# Tuning a minibinder against an archaeal helix-turn-helix protein

The target is a helix-turn-helix type 11 domain-containing protein from Euryarchaeota. Its binding site spans helices, strands and loops, mixing hydrophobic patches with charged side chains and exposed backbone.

Target sequence: MFLPAGEKQFEFWVLRRNGLPNINIAKHFGVSRQAVSRALLSMDKRIEETLLEMAGANRIEVEKLDSKKGILFGRSIPFKANAIIFVSAKHGMQVWYEHEGECGSCERYRECIELLWDFAEEMQLKLQSTDDPTKIADELFGKLKELVEQA

The starting design is an 88-residue minibinder: MSAEERYREELEEVKEEAYRLIEEAKESGKVTEEFLDDFDDILFGAYKKLAYILIEEMDFEDARFLIQDLQDQFRDIQREARRVLREQ

Here is the predicted structure of the unmutated complex.
């Protein structure tokens, strides 16, 4: 159900998401390339299962899922809002609901900005928006949607 | 009692029980991978109950940030349990 932060197979998965070839992952950890390949296959399945479990728990109808990027796009039935579920190595499994302009005074303003910038950094994406969580989220998730659709 | 008040009371009870289970396992030397698997199942059951209150019994405007806080608090609990395992 929850992601095993700190386990070697999750570390392999994060590195592969960032573009590191399996042979280089294997060298770094002192294991065979076949062991890395098996771990990644297992981890891809685990990521998919966890994303689907979180979607179910949050009543999000799944529209698109990419287990290698750790991203699910969907729609919240109860909230009538678009949603994204994503795997941040730093912040864990996160559910984000799309909403329209309002966020400047919310209690979580700085935490939201930190989350979005940290995930953009993890995904190696450059953002232009700097100070409005809604604008940052729109830019980030637009770029993520392109990334998932091209895969 | 309002849905938000019920959520907050239930969340505090879940947090107290979760950290107590970690301390109990730590004191008995039983923070193992098997413990963590069972613990994760317990946490997900609790997550579903809390999320139900936020999603089904509250307005989107009130609930959306509490859902983020819920995820962060559960992540912190899980990371504490895994930290204890690593340090044994």
């Amino acid at each position: 159900m929850f992601l095993p932060a700190g386990e070697k197979q999750f570390e392999f998965w994060v590195l592969r998401r960032n573009g590191l070839p399996n042979i280089n992952i294997a060298k770094h950890f002192g294991v065979s390339r076949q062991a890395v390949s098996r771990a990644l296959l297992s981890m891809d399945k685990r990521i998919e299962e966890t994303l689907l479990e979180m979607a179910g728990a949050n009543r999000i109808e799944v529209e698109k899922l990419d287990s290698k990027k750790g991203i699910l796009f969907g729609r919240s039935i109860p909230f009538k809002a678009n949603a994204i579920i994503f795997v941040s190595a730093k912040h864990g499994m996160q559910v984000w609901y799309e909403h329209e302009g309002e966020c400047g005074s919310c209690e979580r303003y700085r935490e939201c900005i930190e989350l979005l910038w940290d995930f953009a950094e993890e995904m190696q994406l450059k953002l232009q928006s700097t100070d409005d969580p809604t604008k940052i989220a729109d830019e980030l998730f637009g770029k993520l949607k392109e990334l998932v659709e091209q895969a | 009692m309002s849905a938000e008040e019920r959520y907050r009371e239930e969340l505090e009870e879940v947090k107290e029980e979760a950290y107590r289970l970690i301390e109990e396992a730590k004191e008995s030397g039983k923070v193992t991978e098997e413990f963590l698997d069972d613990f994760d199942d317990i946490l997900f059951g609790a997550y579903k109950k809390l999320a139900y209150i936020l999603i089904e019994e509250m307005d989107f405007e009130d609930a959306r940030f509490l859902i983020q806080d819920l995820q962060d608090q559960f992540r912190d609990i899980q990371r504490e349990a895994r930290r204890v395992l690593r340090e044994q």

The binder's second helix lies against target residues including Met54, Ala57 and Arg59, while its third runs past the target's Phe79, Val95, Arg108 and Phe2. All structures and binding effects here come from computation, not experiment. Each round adds mutations to the running best, initially the starting design, and mutations always refer to the binder.

## Round 1: Asp40Glu, Met58Glu, Gln68Glu

This round models Asp40Glu, Met58Glu and Gln68Glu, which together are predicted to impair binding severely. The binder's Gln68 rests against target Trp96, whereas Glu68 only grazes target Arg108. Loop residue Glu58 gives up methionine's light touch on target Phe79, and Glu40 stays loosely engaged. Placing charges near aromatic surfaces may be costly, and the starting design stays.

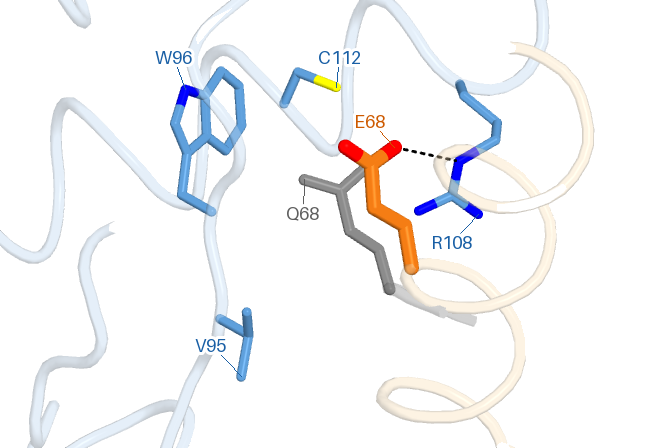
Gln68Glu near target Trp96 and Arg108, with the old side chain gray, the new one orange and target residues blue. Here and below, any dashes link polar atoms that lie close in one sampled model; the description keeps to bonds found in a majority of the models.

## Round 2: Arg64Lys, Phe74Trp

The Arg64Lys and Phe74Trp variant is predicted to bind less tightly than the running best. Neither new side chain keeps a steady contact: Lys64 leaves target His99, and Trp74 leaves target Phe2. The binder also shifts on the target, perhaps because the larger tryptophan ring fits poorly.

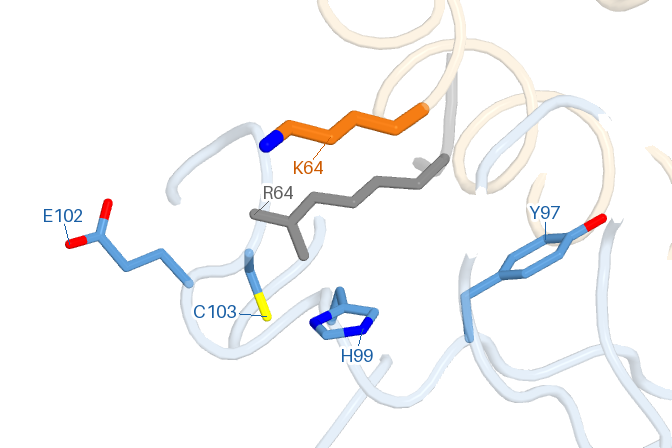
Arg64Lys near target Tyr97 and His99.

## Round 3: Glu56Asp, Phe65His, Gln78Val

With Glu56Asp, Phe65His and Gln78Val, the binder is a stronger predicted hit than the running best. The partners hardly change. The shorter Asp56 keeps the salt bridge to target Arg59, His65 still lies against target Cys106 and Arg108, and Val78 still meets target Phe2.

Valine may suit that aromatic neighbor better than polar glutamine does, but the contacts don't clearly explain the gain. All three mutations carry forward.

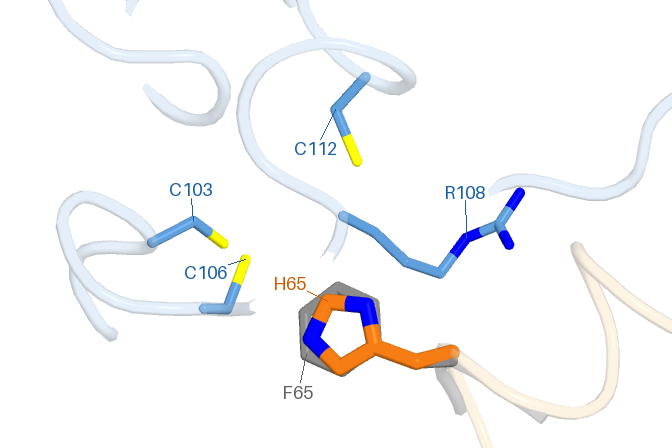
Phe65His beside target Cys106 and Arg108.

## Round 4: Arg75Asn, Arg79Leu

Arg75Asn with Arg79Leu is worth a look, because the pair weakens predicted binding. Asn75 preserves the hydrogen bond to the backbone of target His91 and adds another to target Met93, but stops leaning on the histidine. Leucine's side chain cannot replace Arg79's hydrogen bonds to the target backbone at Ala89 and Lys90, which may be part of the cost.

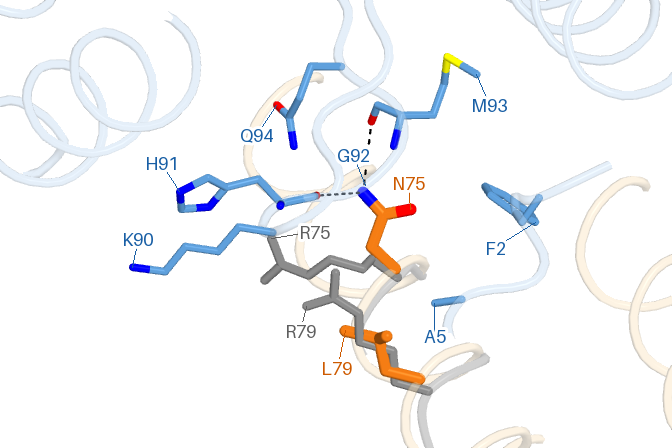
Arg75Asn and Arg79Leu near target Lys90, His91 and Met93.

## Round 5: Asp40Asn, Tyr47Phe

With Asp40Asn and Tyr47Phe in place, computed binding is weaker than for the running best. Removing the tyrosine hydroxyl ends its hydrogen bond to target Asn58, and the ring also loses target Met1 and Ala57. Asn40 bonds to the target backbone at Leu3 instead of Met1 and Phe2. Either small change could be responsible.

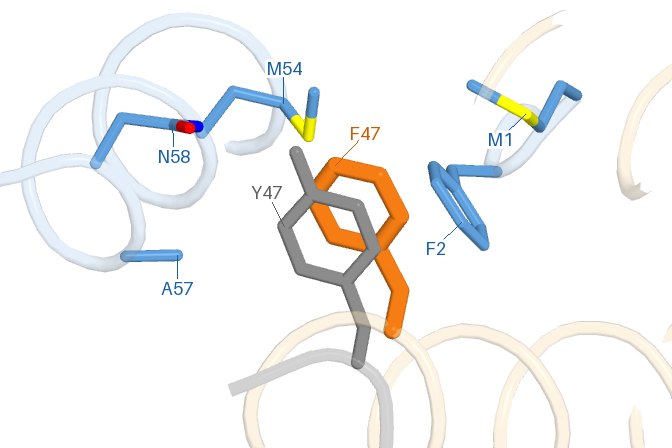
Tyr47Phe among target Met54, Ala57 and Asn58.

## Round 6: Arg64Lys, Arg75Lys

Here the model carries Arg64Lys and Arg75Lys, which appear to impair predicted binding. Lys64 touches target His99 without arginine's hydrogen bond, and Lys75 bonds to target His91 but no longer through its backbone. Nearby, binder Asp72 loses its bond to target Gln94. Both charges are preserved, so side-chain shape probably matters.

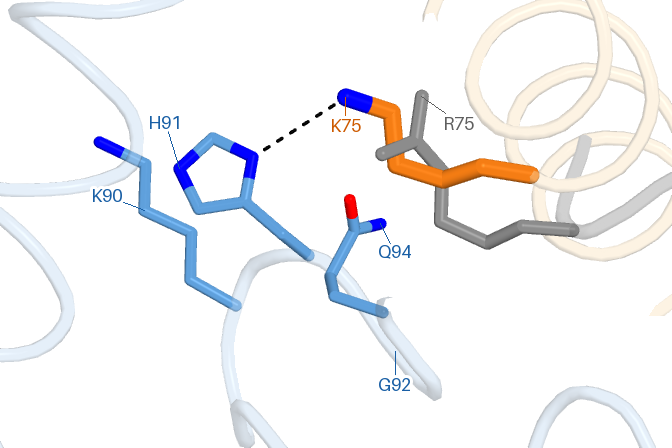
Arg75Lys near target His91 and Gly92.

## Round 7: Glu33Asn, Asp72Thr

The variant with Glu33Asn and Asp72Thr is expected to bind far less tightly than the running best. Asn33 removes a negative charge near target Glu7, which ought to be harmless or helpful. Thr72, however, forfeits aspartate's hydrogen bond to target Gln94 and its salt bridge to target Arg108, making it the likelier cause.

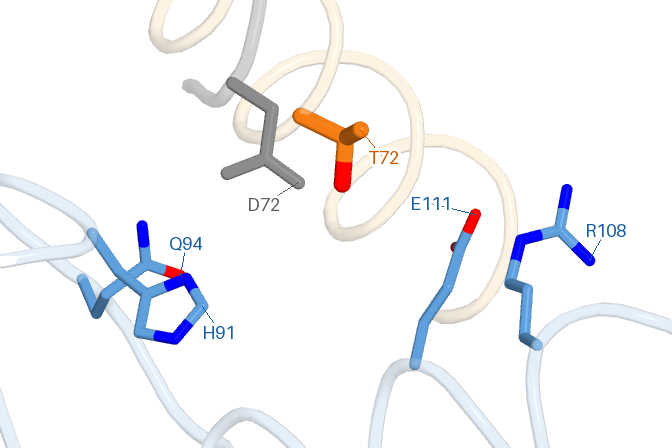
Asp72Thr near target Gln94 and Arg108.

## Round 8: Glu33Arg, Tyr47Phe, Arg79Phe

A binder bearing Glu33Arg, Tyr47Phe and Arg79Phe is a much weaker predicted hit than the running best. Arg33 turns repulsion from target Glu7 into a salt bridge, though it sits near the target's positive Arg46. Phe47 again lacks the bond to target Asn58, and Phe79 trades bonds to the target's Ala89 and Lys90 for contact with its Ala5. The lost hydrogen bonds may outweigh the new charge pair.

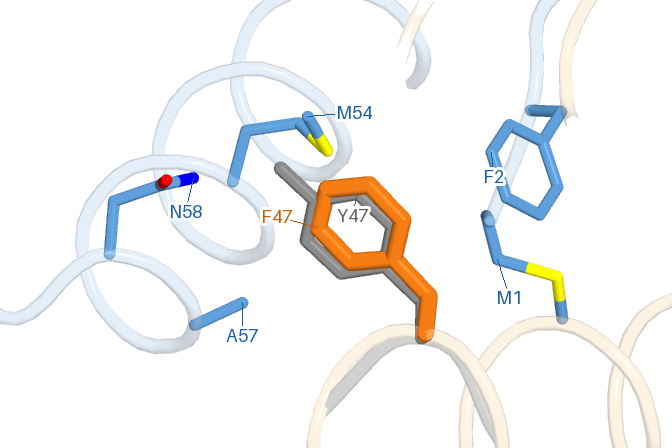
Tyr47Phe with target Phe2, Met54, Ala57 and Asn58.

## Round 9: Glu33Ile, Phe44Ile, Ala63Ile

Glu33Ile, Phe44Ile and Ala63Ile deserve a look, as together they reduce predicted binding. Phe44 covers target Met1, Glu53 and Ala57, while Ile44 reaches only target Phe2. Ile33 has no lasting partner. Ile63 still meets target Phe79, but the binder repositions and its Phe60 loses target Ala81 and Tyr97. Both the missing ring and the added bulk at 63 could disturb the fit.

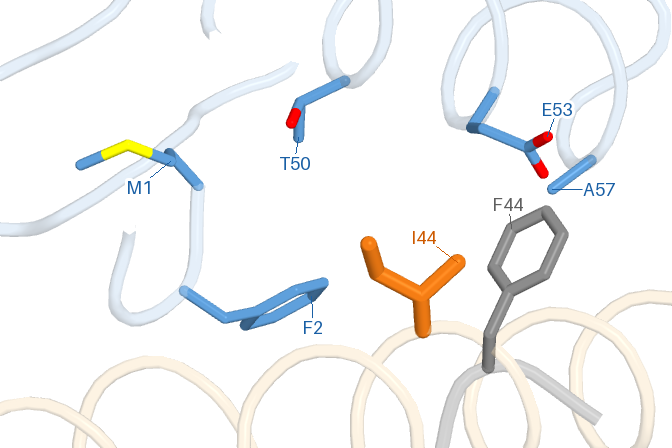
Phe44Ile near target Phe2, Glu53 and Ala57.

## Round 10: Phe44Tyr, Asp56Tyr, Ile67Glu

Once Phe44Tyr, Asp56Tyr and Ile67Glu are in place, modeled binding is weaker than for the running best. Tyr44 bonds to the backbone of target Glu53 but leaves target Met1 and Ala57. Tyr56 replaces the salt bridge to target Arg59 with a hydrogen bond. Glu67 loses target Phe79 and sets a charge against target Val95 and Tyr97, where shedding its water is probably expensive.

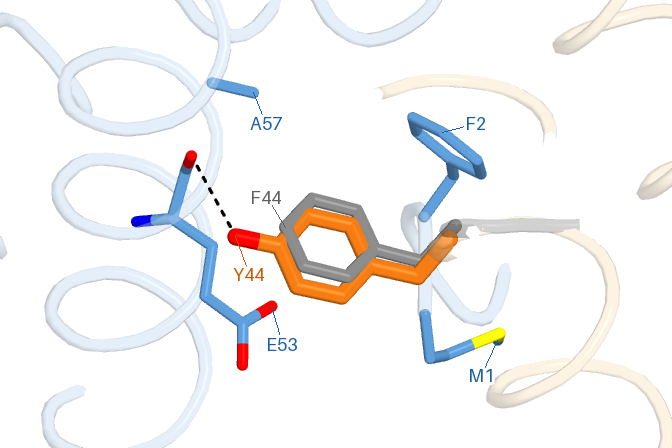
Phe44Tyr beside target Glu53 and Ala57.

## Round 11: Phe44Thr, Tyr47Leu, Gln68Phe

Modeled next are Phe44Thr, Tyr47Leu and Gln68Phe, and predicted binding falls sharply. Thr44 merely brushes target Met1, and Leu47 keeps only target Met54. Phe68 finds target Glu100, replacing glutamine's faint contacts, but the binder shifts and its Phe60 loses much of its packing. The second helix's aromatic rings may help seat the whole interface.

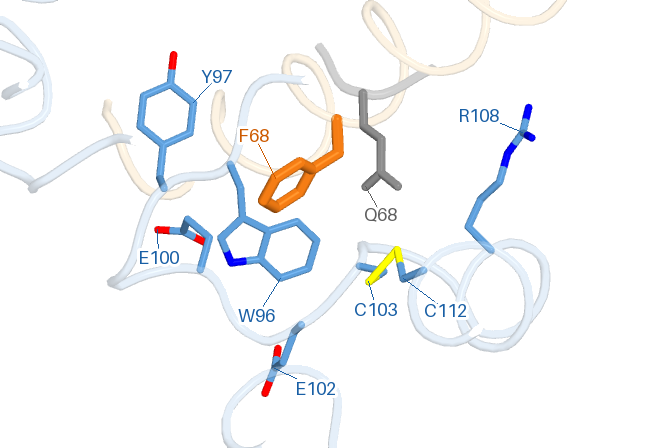
Gln68Phe near target Trp96, Glu100 and Arg108.

## Round 12: His65Trp, Asp69Tyr, Arg86Leu

The His65Trp, Asp69Tyr and Arg86Leu variant is computed to bind less tightly than the running best. Trp65 stays on the target's Arg108 while exchanging its Cys106 for Cys103 and Cys112. Leu86 loses only a glancing contact with target Gly6. Tyr69 gives up the salt bridge to target Arg108 for nothing in return, plausibly the main loss.

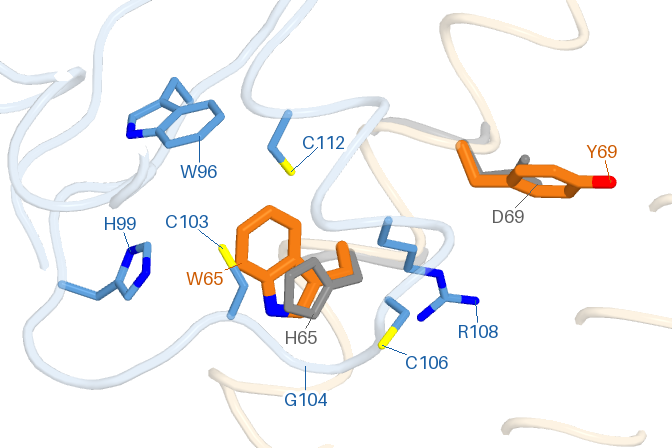
His65Trp and Asp69Tyr near target Cys103, Cys106, Arg108 and Cys112.

## Round 13: Asp56Gln, Arg79Leu, Arg82Val

Given Asp56Gln, Arg79Leu and Arg82Val, the binder is a far weaker predicted hit than the running best. Gln56 keeps a hydrogen bond to target Arg59 but no charge pairing. Leu79 drops the backbone bonds to target Ala89 and Lys90, and Val82 loses target Pro4 and the salt bridge to target Glu7. These scattered losses may add up.

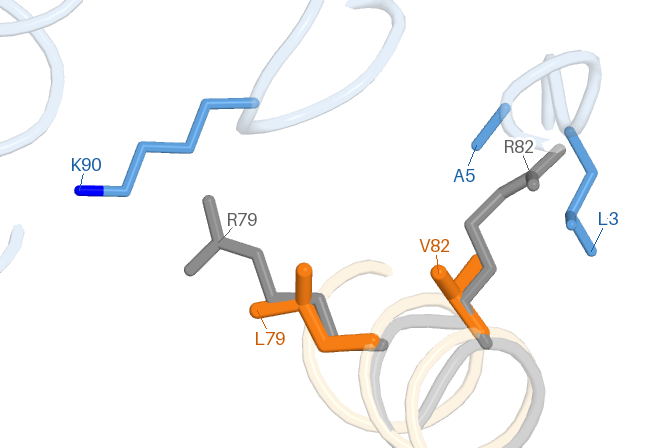
Arg82Val and Arg79Leu near target Leu3, Ala5 and Lys90, with the old binder overlaid on the new pose.

## Round 14: Tyr47Arg, Tyr52Asp

Tyr47Arg and Tyr52Asp merit a look, because they lower predicted affinity. Asp52 converts simple contact with target Arg59 into a salt bridge. Arg47 retains the target's Met1 and Met54 but loses its Phe2, Ala57 and Asn58. A flexible, charged side chain seems a poor substitute for tyrosine on this largely hydrophobic patch.

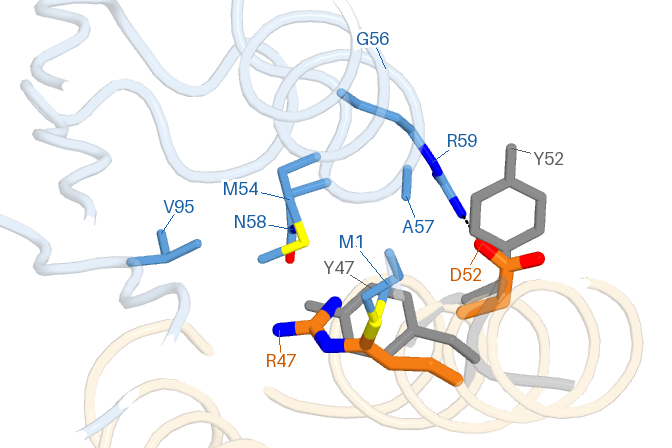
Tyr47Arg and Tyr52Asp near target Met54, Asn58 and Arg59.

## Round 15: Phe60Lys, Gln71Val, Arg82Met

With Phe60Lys, Gln71Val and Arg82Met installed, predicted binding is much weaker than for the running best. Phe60 nestles among target Phe79, Ala81, Tyr97 and His99, whereas Lys60 just skims target Pro78 and Phe79. Val71 keeps target Val95, and Met82 moves from target Pro4 and Glu7 to Leu3 and Ala5. Removing the ring from that aromatic cluster is the most plausible cause.

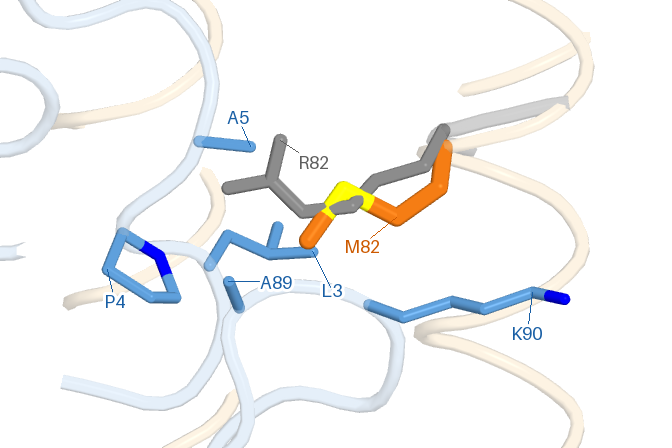
Arg82Met near target Leu3, Pro4 and Ala5, with the old binder overlaid on the new pose.

## Round 16: Arg64Ile, Gln71Ile

This round models Arg64Ile and Gln71Ile, which are predicted to enhance binding. Ile64 sacrifices the hydrogen bond to target His99 but still touches it, and now reaches target Phe79 and Tyr97 too. Ile71 keeps target Val95 and adds target Met54. Elsewhere, binder Gln68 gains a hydrogen bond to target Arg108.

Broader hydrophobic packing probably explains the gain, though neither mutation is tested alone. Both carry forward.

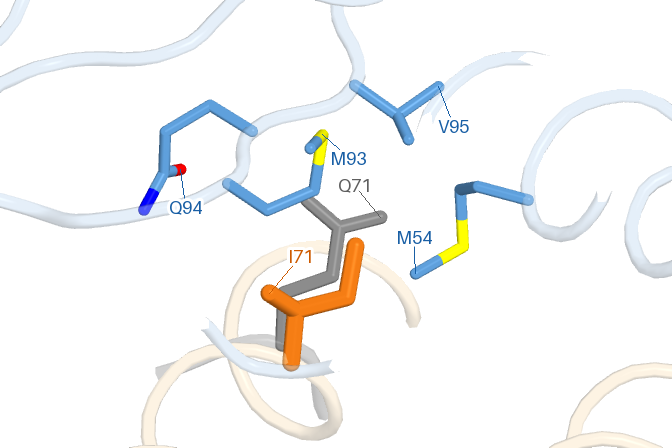
Gln71Ile beside target Met54 and Val95.

## Round 17: Leu43Met, Lys48Arg, Asp72Ser

The Leu43Met, Lys48Arg and Asp72Ser variant is expected to bind less tightly than the running best. Like their predecessors, Met43 grazes target Phe2 and Arg48 rests on target Ala57. Ser72 loses both target Gln94 and Arg108, as threonine does in round 7, again suggesting that the aspartate matters.

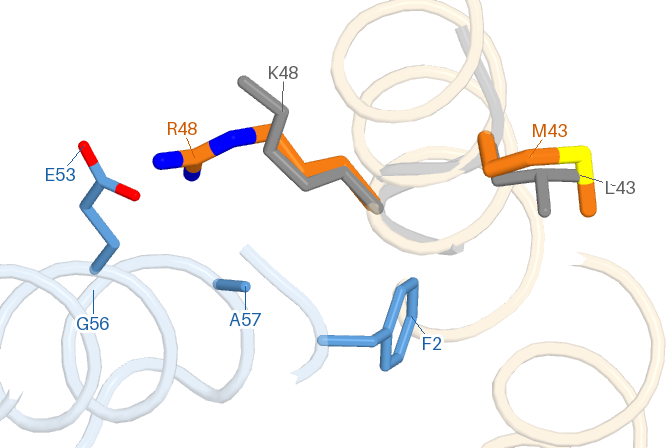
Lys48Arg and Leu43Met near target Phe2 and Ala57.

## Round 18: Asp40Gln, Arg82Phe

Carrying Asp40Gln and Arg82Phe, the binder is predicted to be a hit comparable to the running best. Gln40 touches target Phe2 without aspartate's backbone hydrogen bonds, and Phe82 exchanges the salt bridge to target Glu7 for contact with target Pro4. A new bond from binder Arg86 to the backbone of target Ala5 may help compensate. Neither mutation is kept.

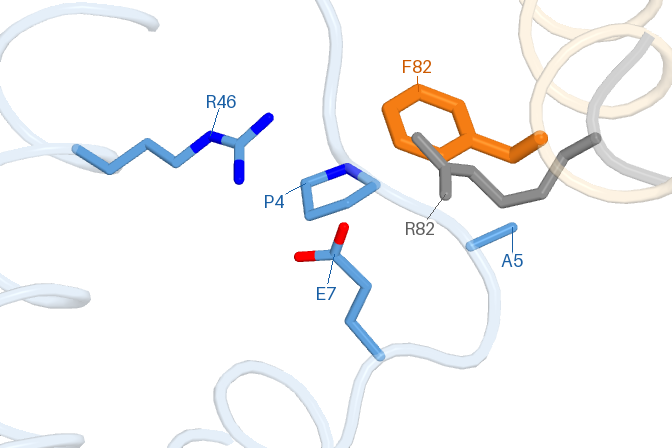
Arg82Phe near target Pro4 and Glu7.

## What this target wants

The best design overall comes from round 16 and combines Glu56Asp, Arg64Ile, Phe65His, Gln71Ile and Gln78Val. It is predicted to bind far better than the start, with a confidently modeled interface.

Final sequence: MSAEERYREELEEVKEEAYRLIEEAKESGKVTEEFLDDFDDILFGAYKKLAYILIDEMDFEDAIHLIQDLIDQFRDIVREARRVLREQ

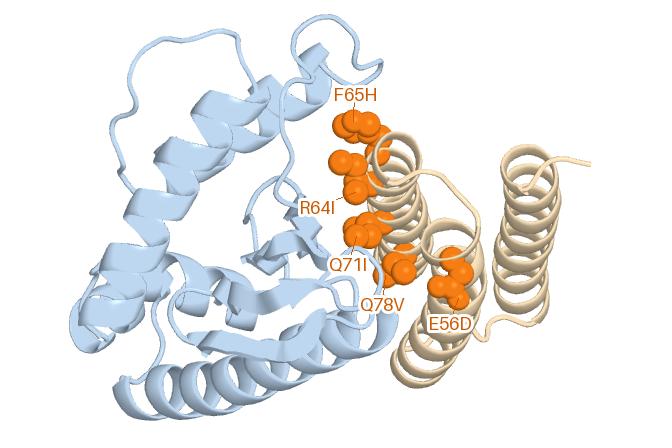
The final complex, with the target pale blue, the binder pale orange and side chains that differ from the start as orange spheres.

The predictions favor a broad hydrophobic center. The binder's Phe60, Ile64 and Ile67 cover target Phe79 and Tyr97, and its Ile71 spans target Met54 and Val95. Binder Phe44 and Tyr47 lay rings over target Met54 and Ala57, with the tyrosine hydroxyl reaching target Asn58. Binder Phe74 and Val78 meet target Phe2.

Around that center, the predictions favor matched polar groups: aspartate at binder position 56 for target Arg59, aspartates at 69 and 72 for target Arg108, and arginines at 75 and 79 for the target backbone at His91 and Lys90. Binder positions 40 and 82 look more tolerant, at least when changed together.

Designs fare worse in the predictions when they put charge at binder positions 47, 60 or 67, remove the rings at 44 or 47, or strip the polar groups from 47, 69, 72 or 79. Lysine also seems an unreliable stand-in for arginine. Since every round changes several residues, these preferences remain inferences about individual positions.